A loop glutamate, ringed by polar side chains from the starting antibody's heavy chain, marked this site on the anti-sigma B factor antagonist from Mucilaginibacter. The binder was an Fv, numbered here sequentially along each chain rather than by an antibody scheme. All structures and outcomes below were computed, and none has been checked by experiment.

Target sequence: MINIYKEDDANLLLNLDIQDANMGHADEFKAELTRLFDTHQRKKLILNFAHVQYIDSSFLGALVSVLKYVISFKSDIVLVGLRKDIHNLFALIRLDKVFKIYENFNEALA

Starting Fv: VH: QVQLQESGPGLVKPSQTLSLTCSFSGFSLTSYSNAVGWIRQPSGKGLEWLAHINYYDRKNYNPSLKSRLTISKDTSKNQVSLKITSVTAADTAVYFCAHRKNNISVFDYWGQGTLVTVSS VL: DIQMTQSTSSLSASVGDRVTITCRASQSIKIALNWYQQKPGKAVKLLIYYINSLQSGVPSRFSGSGSGTDYTLTISSLQQEDFATYFCQQSLGEPFTFGQGTKLEIK

The predicted pose of the binder on its target:
Amino acid sequence: MINIYKEDDANLLLNLDIQDANMGHADEFKAELTRLFDTHQRKKLILNFAHVQYIDSSFLGALVSVLKYVISFKSDIVLVGLRKDIHNLFALIRLDKVFKIYENFNEALA
Amino acid sequence: QVQLQESGPGLVKPSQTLSLTCSFSGFSLTSYSNAVGWIRQPSGKGLEWLAHINYYDRKNYNPSLKSRLTISKDTSKNQVSLKITSVTAADTAVYFCAHRKNNISVFDYWGQGTLVTVSS
Amino acid sequence: DIQMTQSTSSLSASVGDRVTITCRASQSIKIALNWYQQKPGKAVKLLIYYINSLQSGVPSRFSGSGSGTDYTLTISSLQQEDFATYFCQQSLGEPFTFGQGTKLEIK
Repeated sequence: MINIYKEDDANLLLNLDIQDANMGHADEFKAELTRLFDTHQRKKLILNFAHVQYIDSSFLGALVSVLKYVISFKSDIVLVGLRKDIHNLFALIRLDKVFKIYENFNEALA
Repeated sequence: QVQLQESGPGLVKPSQTLSLTCSFSGFSLTSYSNAVGWIRQPSGKGLEWLAHINYYDRKNYNPSLKSRLTISKDTSKNQVSLKITSVTAADTAVYFCAHRKNNISVFDYWGQGTLVTVSS
Repeated sequence: DIQMTQSTSSLSASVGDRVTITCRASQSIKIALNWYQQKPGKAVKLLIYYINSLQSGVPSRFSGSGSGTDYTLTISSLQQEDFATYFCQQSLGEPFTFGQGTKLEIK
């Protein structure tokens, strides 16, 4: 469900290839994102949500859990491509203060 | 199949406002992945990015021209418009509109271009 | 502004030649380097994005390389349809600037 789009010496650029980011995907997402982090030199993860139309609390919990893990290695998860309604949900529950959010990969790289 | 077509006045007098329209098909500005931009090319010269607009109506302008540029969209008509105020001979160019793949910031499909001449 | 420099304005080559076109950025642009092709009377065509990723429908004889500030476009065996002007472009920071172009001509 997570595809590597590009990698440089500091960043791993990832596409999240699901439309419904829900409880049914949460455990697999957490395991796959953690594995990609561990097997790619623990680089900063830039995760593209452009295809995600829906997200629930279970998936958000998985995302936050991986963020805690990568921060412990002094790395980060940066989000790009959030639809306006999903970005508004992040702002409502204050996850926009937890995650760095940009429009696209190039803005996250700058 | 992505297609873009520019339309413009052909000839504009100095100090007037240049208005351009890009009509497109094969995509819509209802998706986070899509934007439309404008690039120009003076005769025998290089390419200059002018502006682009995304589905949120977020607008990006070349800072050197920002005070003279206005980009807008009509999503229901699949159109993007560009206005350039107070034109001079330096604004004579072929004007292209292009689809921008927003997630990776590239202009992957371009129109054929329309020549605009600024002359008295 | 990030300046993109293509030091060679024109290049003569024959069909079958290996051709290399260079581009230099005034500062690091990381992976945000793209290549475009322009033929007279035709729409501009994206060839390569993110240094070395080929756009769909672009022949495999085109390749890109480079890092930091120095980038190259290579055509491994030049074909008749490859005679055109080639532009590099940085997409890291505004204004998104192009190189001046390198015109590839028939020898």

The first round made heavy Asn103Leu, and predicted affinity rose. The asparagine, in CDR-H3, had offered only a main-chain hydrogen bond to the backbone of target Phe105. Leucine kept that bond and also packed against target Asn48 and Phe105, probably because a nonpolar side chain suited the surface beside the aromatic ring. This variant became the parent, the best design so far and the base for further mutations.

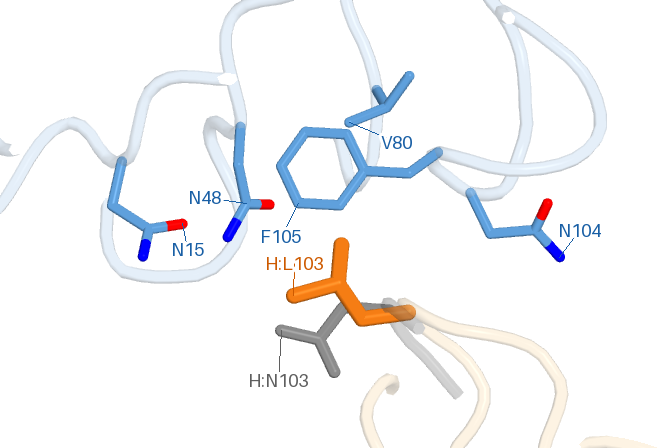
Heavy Asn103Leu near target Asn48 and Phe105, with the old side chain gray, the new one orange and target residues blue. The close-ups each come from a single predicted structure, whose polar contacts are dashed; the text follows the consensus of the predictions, so the two can differ.

With light Ser91Val, predicted affinity fell. This CDR-L3 serine had hydrogen-bonded to target Asn106 through both backbone and hydroxyl, and valine kept only the backbone bond. Light Tyr50 lost its bond to the same asparagine, suggesting that the target amide was left short of polar partners. The serine stayed.

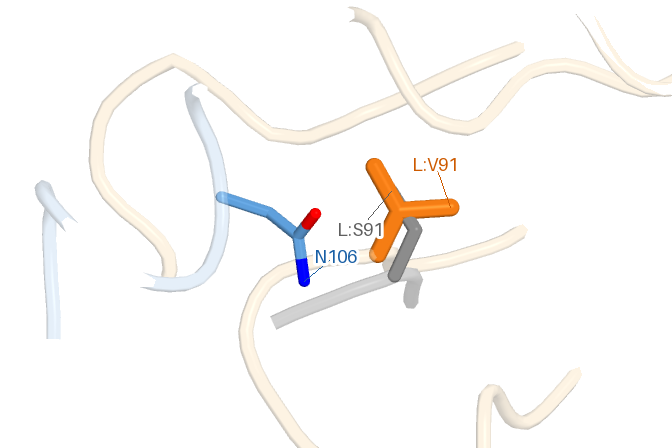
Light Ser91Val beside target Asn106.

Light Ile29Val/Gly93Arg raised predicted affinity, and both mutations passed into the parent. Light position 29 had no lasting contact with the target before or after, whereas the new CDR-L3 arginine reached target Ala110, which glycine had not. Light Tyr50 stopped packing against target Asn106. The added reach may have helped, but the two mutations were not tested apart.

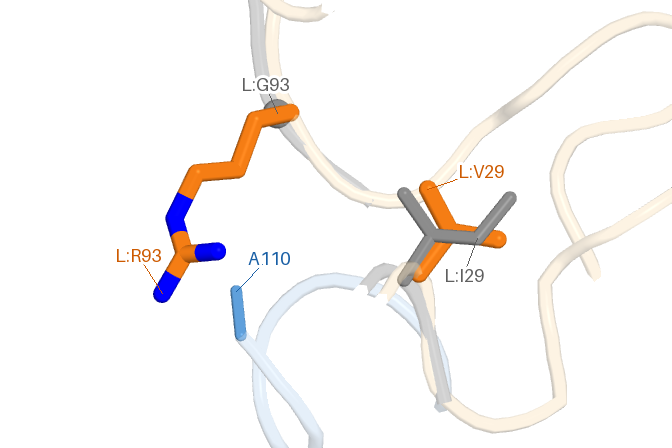
Light Ile29Val/Gly93Arg with target Ala110.

Heavy Tyr56Leu sent predicted affinity sharply down. In CDR-H2, the tyrosine had lain against target Lys84 and hydrogen-bonded to its backbone. Leucine preserved the packing but had no hydroxyl for the bond. Contacts around target Glu103 also rearranged, with heavy Asn102 letting go and heavy Arg100 forming a salt bridge. The tyrosine, which was retained, seemed to hold this side of the interface in register.

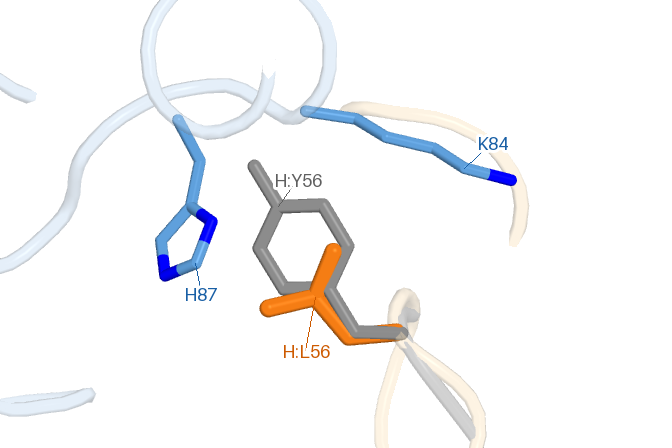
Heavy Tyr56Leu near target Lys84 and His87, with the parent laid onto the variant's pose.

The next round combined light Ser53Gly/Leu92Asp, and predicted affinity fell steeply. In the parent, light Ser53 hydrogen-bonded to target Lys6, and light Leu92 rested on target Leu109 and Ala110. The variant could not be placed reliably, so its contacts were unknown. Removing a hydroxyl and putting a charge against a nonpolar patch were both plausible costs, and neither mutation was kept.

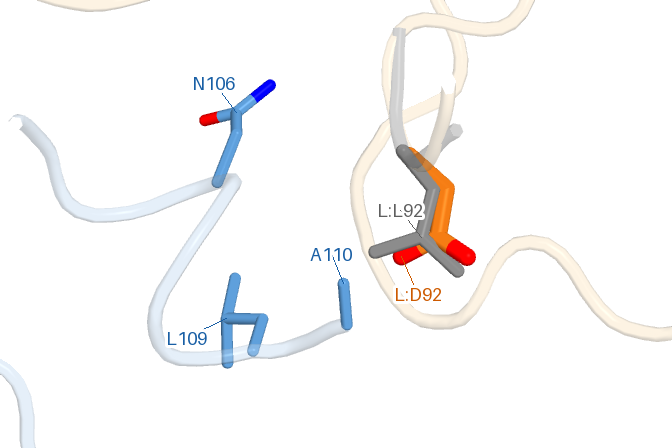
Light Leu92Asp laid onto the parent's pose, near target Asn106, Leu109 and Ala110.

Heavy Arg58Lys left predicted affinity about level. Lysine reproduced the CDR-H2 arginine's salt bridges to target Glu103 and Glu107, though not its packing against Glu103, and light Tyr50 again packed against target Asn106. Positive charge appeared to matter more to this acidic pair than the shape of the group carrying it. The parent kept arginine.

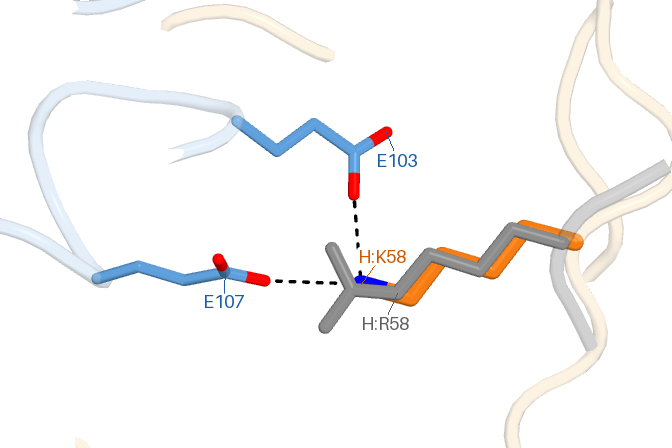
Heavy Arg58Lys with target Glu103 and Glu107.

After heavy Ser31Thr, predicted affinity rose. Neither residue made a persistent target contact from this CDR-H1 position, but the neighbouring heavy Tyr32 left target Arg83, settled against Gly81 and hydrogen-bonded to the backbone of Glu103. Light Tyr50 also regained its packing against target Asn106. The branched threonine may have acted indirectly by adjusting the loop, and it was carried forward.

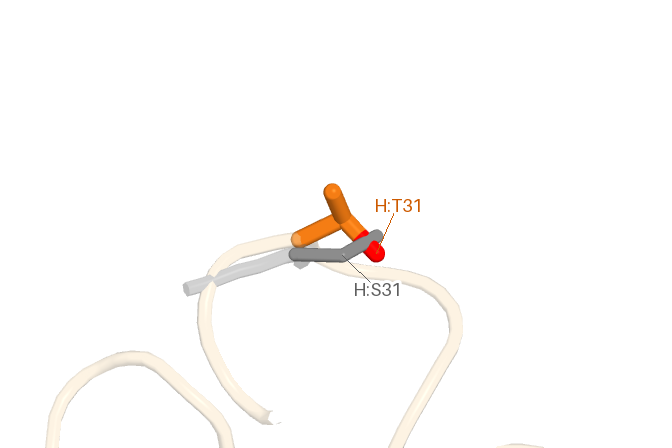
Heavy Ser31Thr, with no target residue near enough to draw.

Pairing heavy Tyr56Asp with light Ile31Tyr brought a large fall in predicted affinity. The short aspartate lost hold of target Lys84 altogether. In CDR-L1, isoleucine had packed against target Lys6, Asp8 and Leu109, while tyrosine lay against Glu7 and Asp8 and bonded to the Glu7 backbone. Light Tyr50 also lost its backbone bond to target Lys6. Either mutation could have done the damage, and both were dropped.

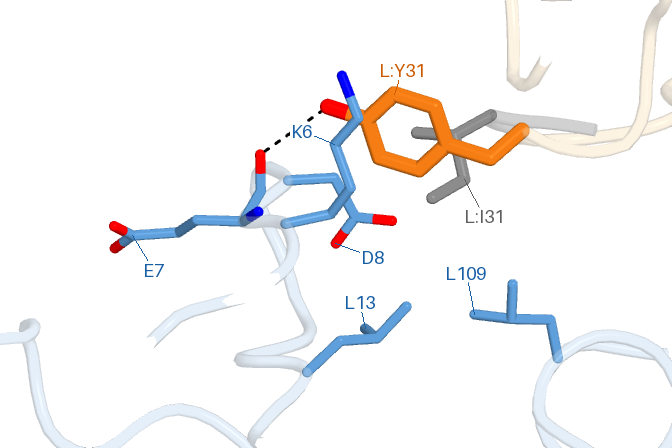
Light Ile31Tyr among target Lys6, Glu7, Asp8 and Leu109.

Light Arg93Leu lowered predicted affinity greatly. The arginine only grazed target Ala110 in this parent, and the leucine variant gave no dependable pose, so the contacts did not explain a loss of this size. Arginine remained, its position apparently more sensitive than so faint a contact would suggest.

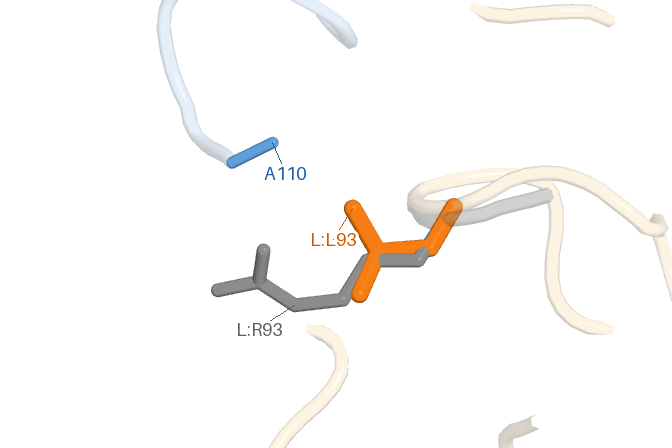
Light Arg93Leu laid onto the parent's pose beside target Ala110.

Heavy Leu103Asn restored the starting residue, and predicted affinity fell. The backbone bond to target Phe105 survived, but the packing against target Asn48 and Phe105 disappeared. This mirrored the first round in a different background and strengthened the case that leucine contributed through side-chain packing. Leucine stayed.

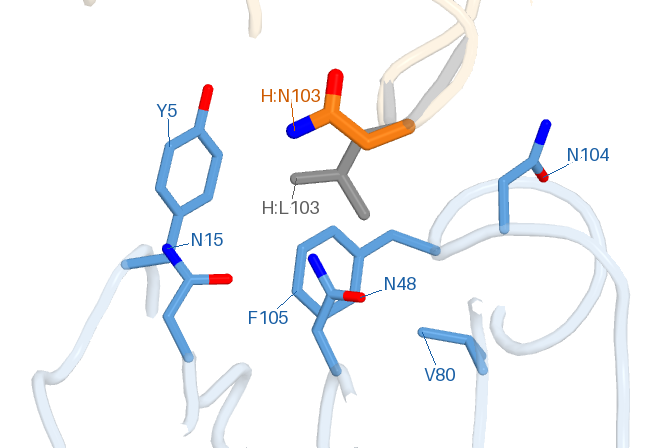
Heavy Leu103Asn near target Tyr5, Asn48 and Phe105.

With light Asn52Asp, predicted affinity hardly moved. The CDR-L2 hydrogen bond to target Lys6 became a salt bridge, while light Tyr50 lost its packing against target Asn106. A charge pair often gains little over a hydrogen bond once the cost of shedding water is paid, which may have applied here. The parent was unchanged.

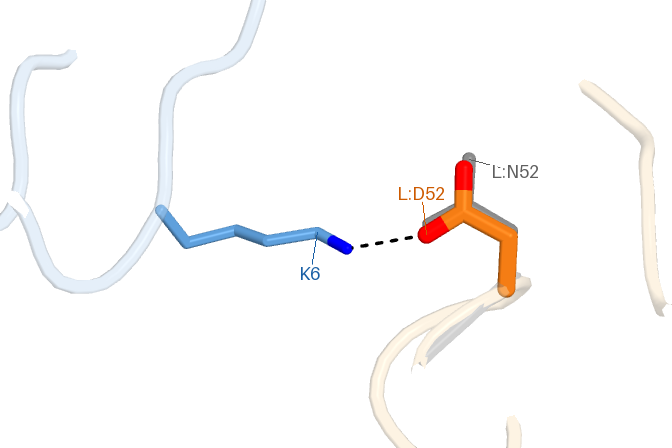
Light Asn52Asp beside target Lys6.

Light Ala32Pro caused a steep drop in predicted affinity. The CDR-L1 alanine had only brushed target Asn106. Proline packed against target Tyr5 in a shifted pose, in which heavy Tyr32 lost its contact with target Gly81 and its bond to Glu103, and heavy Tyr56 lost its bond to target Lys84. The rigid ring probably distorted or crowded the loop, and the mutation was discarded.

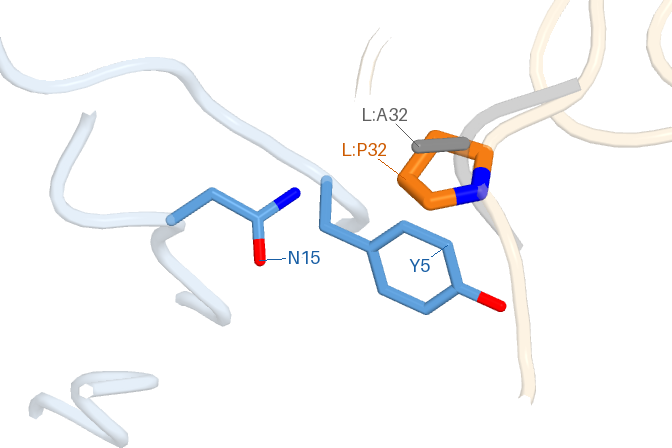
Light Ala32Pro near target Tyr5 and Asn15, with the parent laid onto the variant's pose.

Heavy Leu103Ile came together with light Lys30Gln, and predicted affinity fell far below the parent's. The Fv shifted, leaving isoleucine against target Leu89 instead of Asn48 and Phe105. Glutamine made no stable contact where lysine had bonded to the backbone of target Leu109. Branching close to the CDR-H3 backbone or loss of the lysine could each have unsettled the pose. Neither mutation went forward.

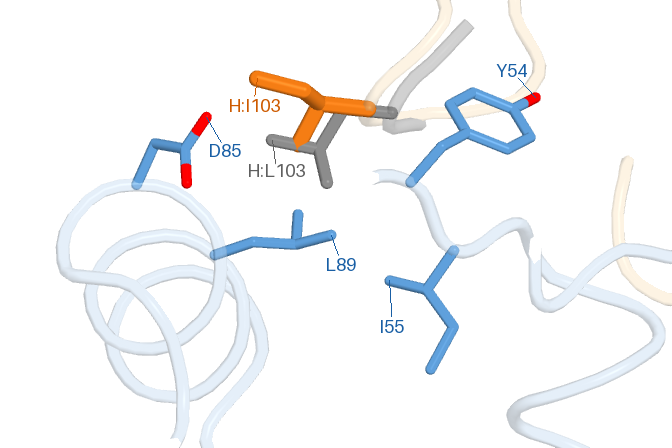
Heavy Leu103Ile near target Tyr54, Ile55, Asp85 and Leu89, with the parent laid onto the variant's pose.

For light Asn52Tyr, the fall in predicted affinity was large. The ring made only glancing contact with target Lys6, in place of asparagine's hydrogen bond. Further off, heavy Tyr56 and Ile104 lost their bonds to target Lys84 and Asn106, respectively. Since aspartate had been tolerated, this position seemed to need a compact acceptor for the lysine. Asparagine was retained.

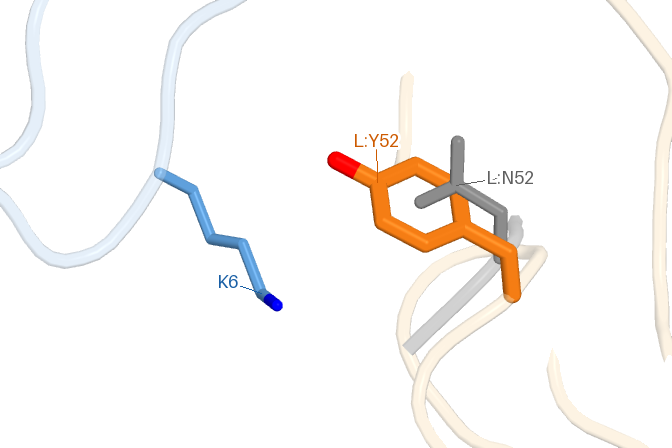
Light Asn52Tyr beside target Lys6.

Light Tyr49Phe made no appreciable difference to predicted affinity. This framework residue packed against target Tyr5 with or without its hydroxyl, which suggested that the aromatic ring did the work. Heavy Asn102 lost its packing against target Glu103 at no evident cost, and the parent kept tyrosine.

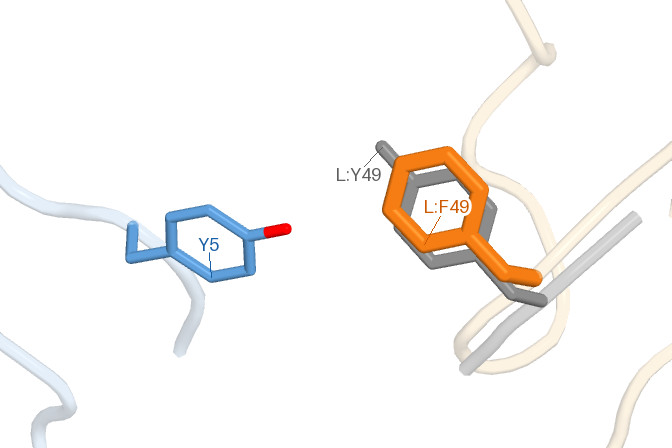
Light Tyr49Phe beside target Tyr5.

Light Ile31Val cut predicted affinity sharply and was not kept. One carbon smaller, valine still touched target Asp8 and Leu109 but no longer reached Lys6. Hydrogen bonds from light Tyr50 and heavy Ile104 to target Asn106 went too, as did that from heavy Asn102 to target Asn104. New contacts, including a bond from heavy Ser105 to target Asn106, did not compensate. Isoleucine's full length probably helped seat the surrounding loops.

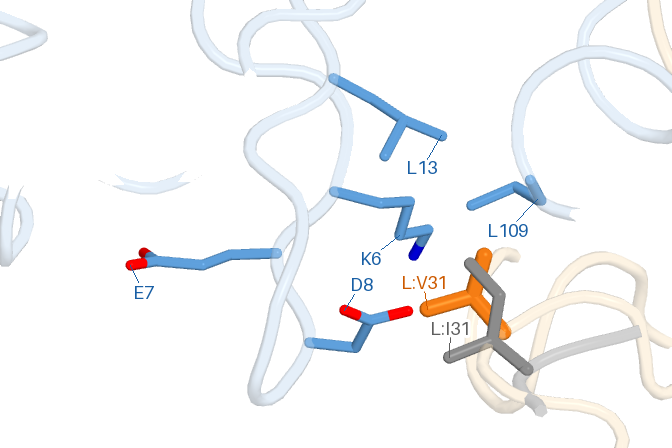
Light Ile31Val among target Lys6, Asp8, Leu13 and Leu109.

The best design was therefore the parent from the seventh round, carrying heavy Ser31Thr/Asn103Leu and light Ile29Val/Gly93Arg. Its predicted affinity stood far above that of the starting Fv, and its interface was modelled with confidence.

Final Fv: VH: QVQLQESGPGLVKPSQTLSLTCSFSGFSLTTYSNAVGWIRQPSGKGLEWLAHINYYDRKNYNPSLKSRLTISKDTSKNQVSLKITSVTAADTAVYFCAHRKNLISVFDYWGQGTLVTVSS VL: DIQMTQSTSSLSASVGDRVTITCRASQSVKIALNWYQQKPGKAVKLLIYYINSLQSGVPSRFSGSGSGTDYTLTISSLQQEDFATYFCQQSLREPFTFGQGTKLEIK

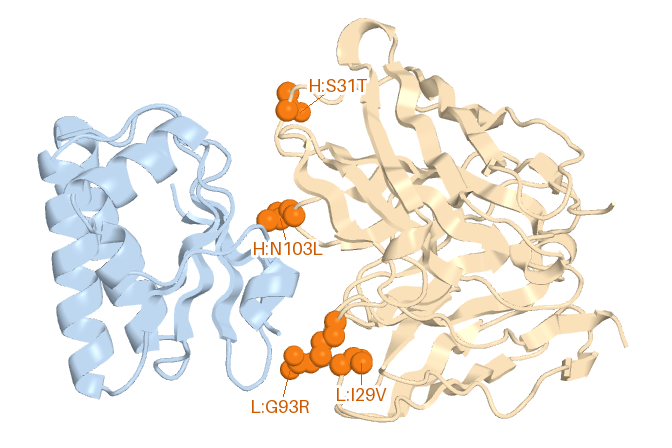
The final complex, with the target pale blue, the binder pale orange and side chains that differ from the start as orange spheres.

On the heavy chain, the predictions favored leucine at 103 against target Asn48 and Phe105, and tyrosine at 56 to both pack against and hydrogen-bond to target Lys84. Either arginine or lysine served at heavy 58, facing target Glu103 and Glu107. Threonine was preferred at heavy 31, apparently for its influence on heavy Tyr32.

On the light chain, they favored isoleucine at 31 spanning target Lys6, Asp8 and Leu109, an aromatic ring at 49 against target Tyr5, asparagine or aspartate at 52 for target Lys6, serine at 91 for target Asn106, and arginine over leucine at 93. Light Lys30, Ser53 and Leu92 looked worth preserving, though each was changed only in a pair. The predictions argued against proline at light 32, a shorter side chain at light 31, and trading a side-chain hydrogen bond for nonpolar surface or bulk.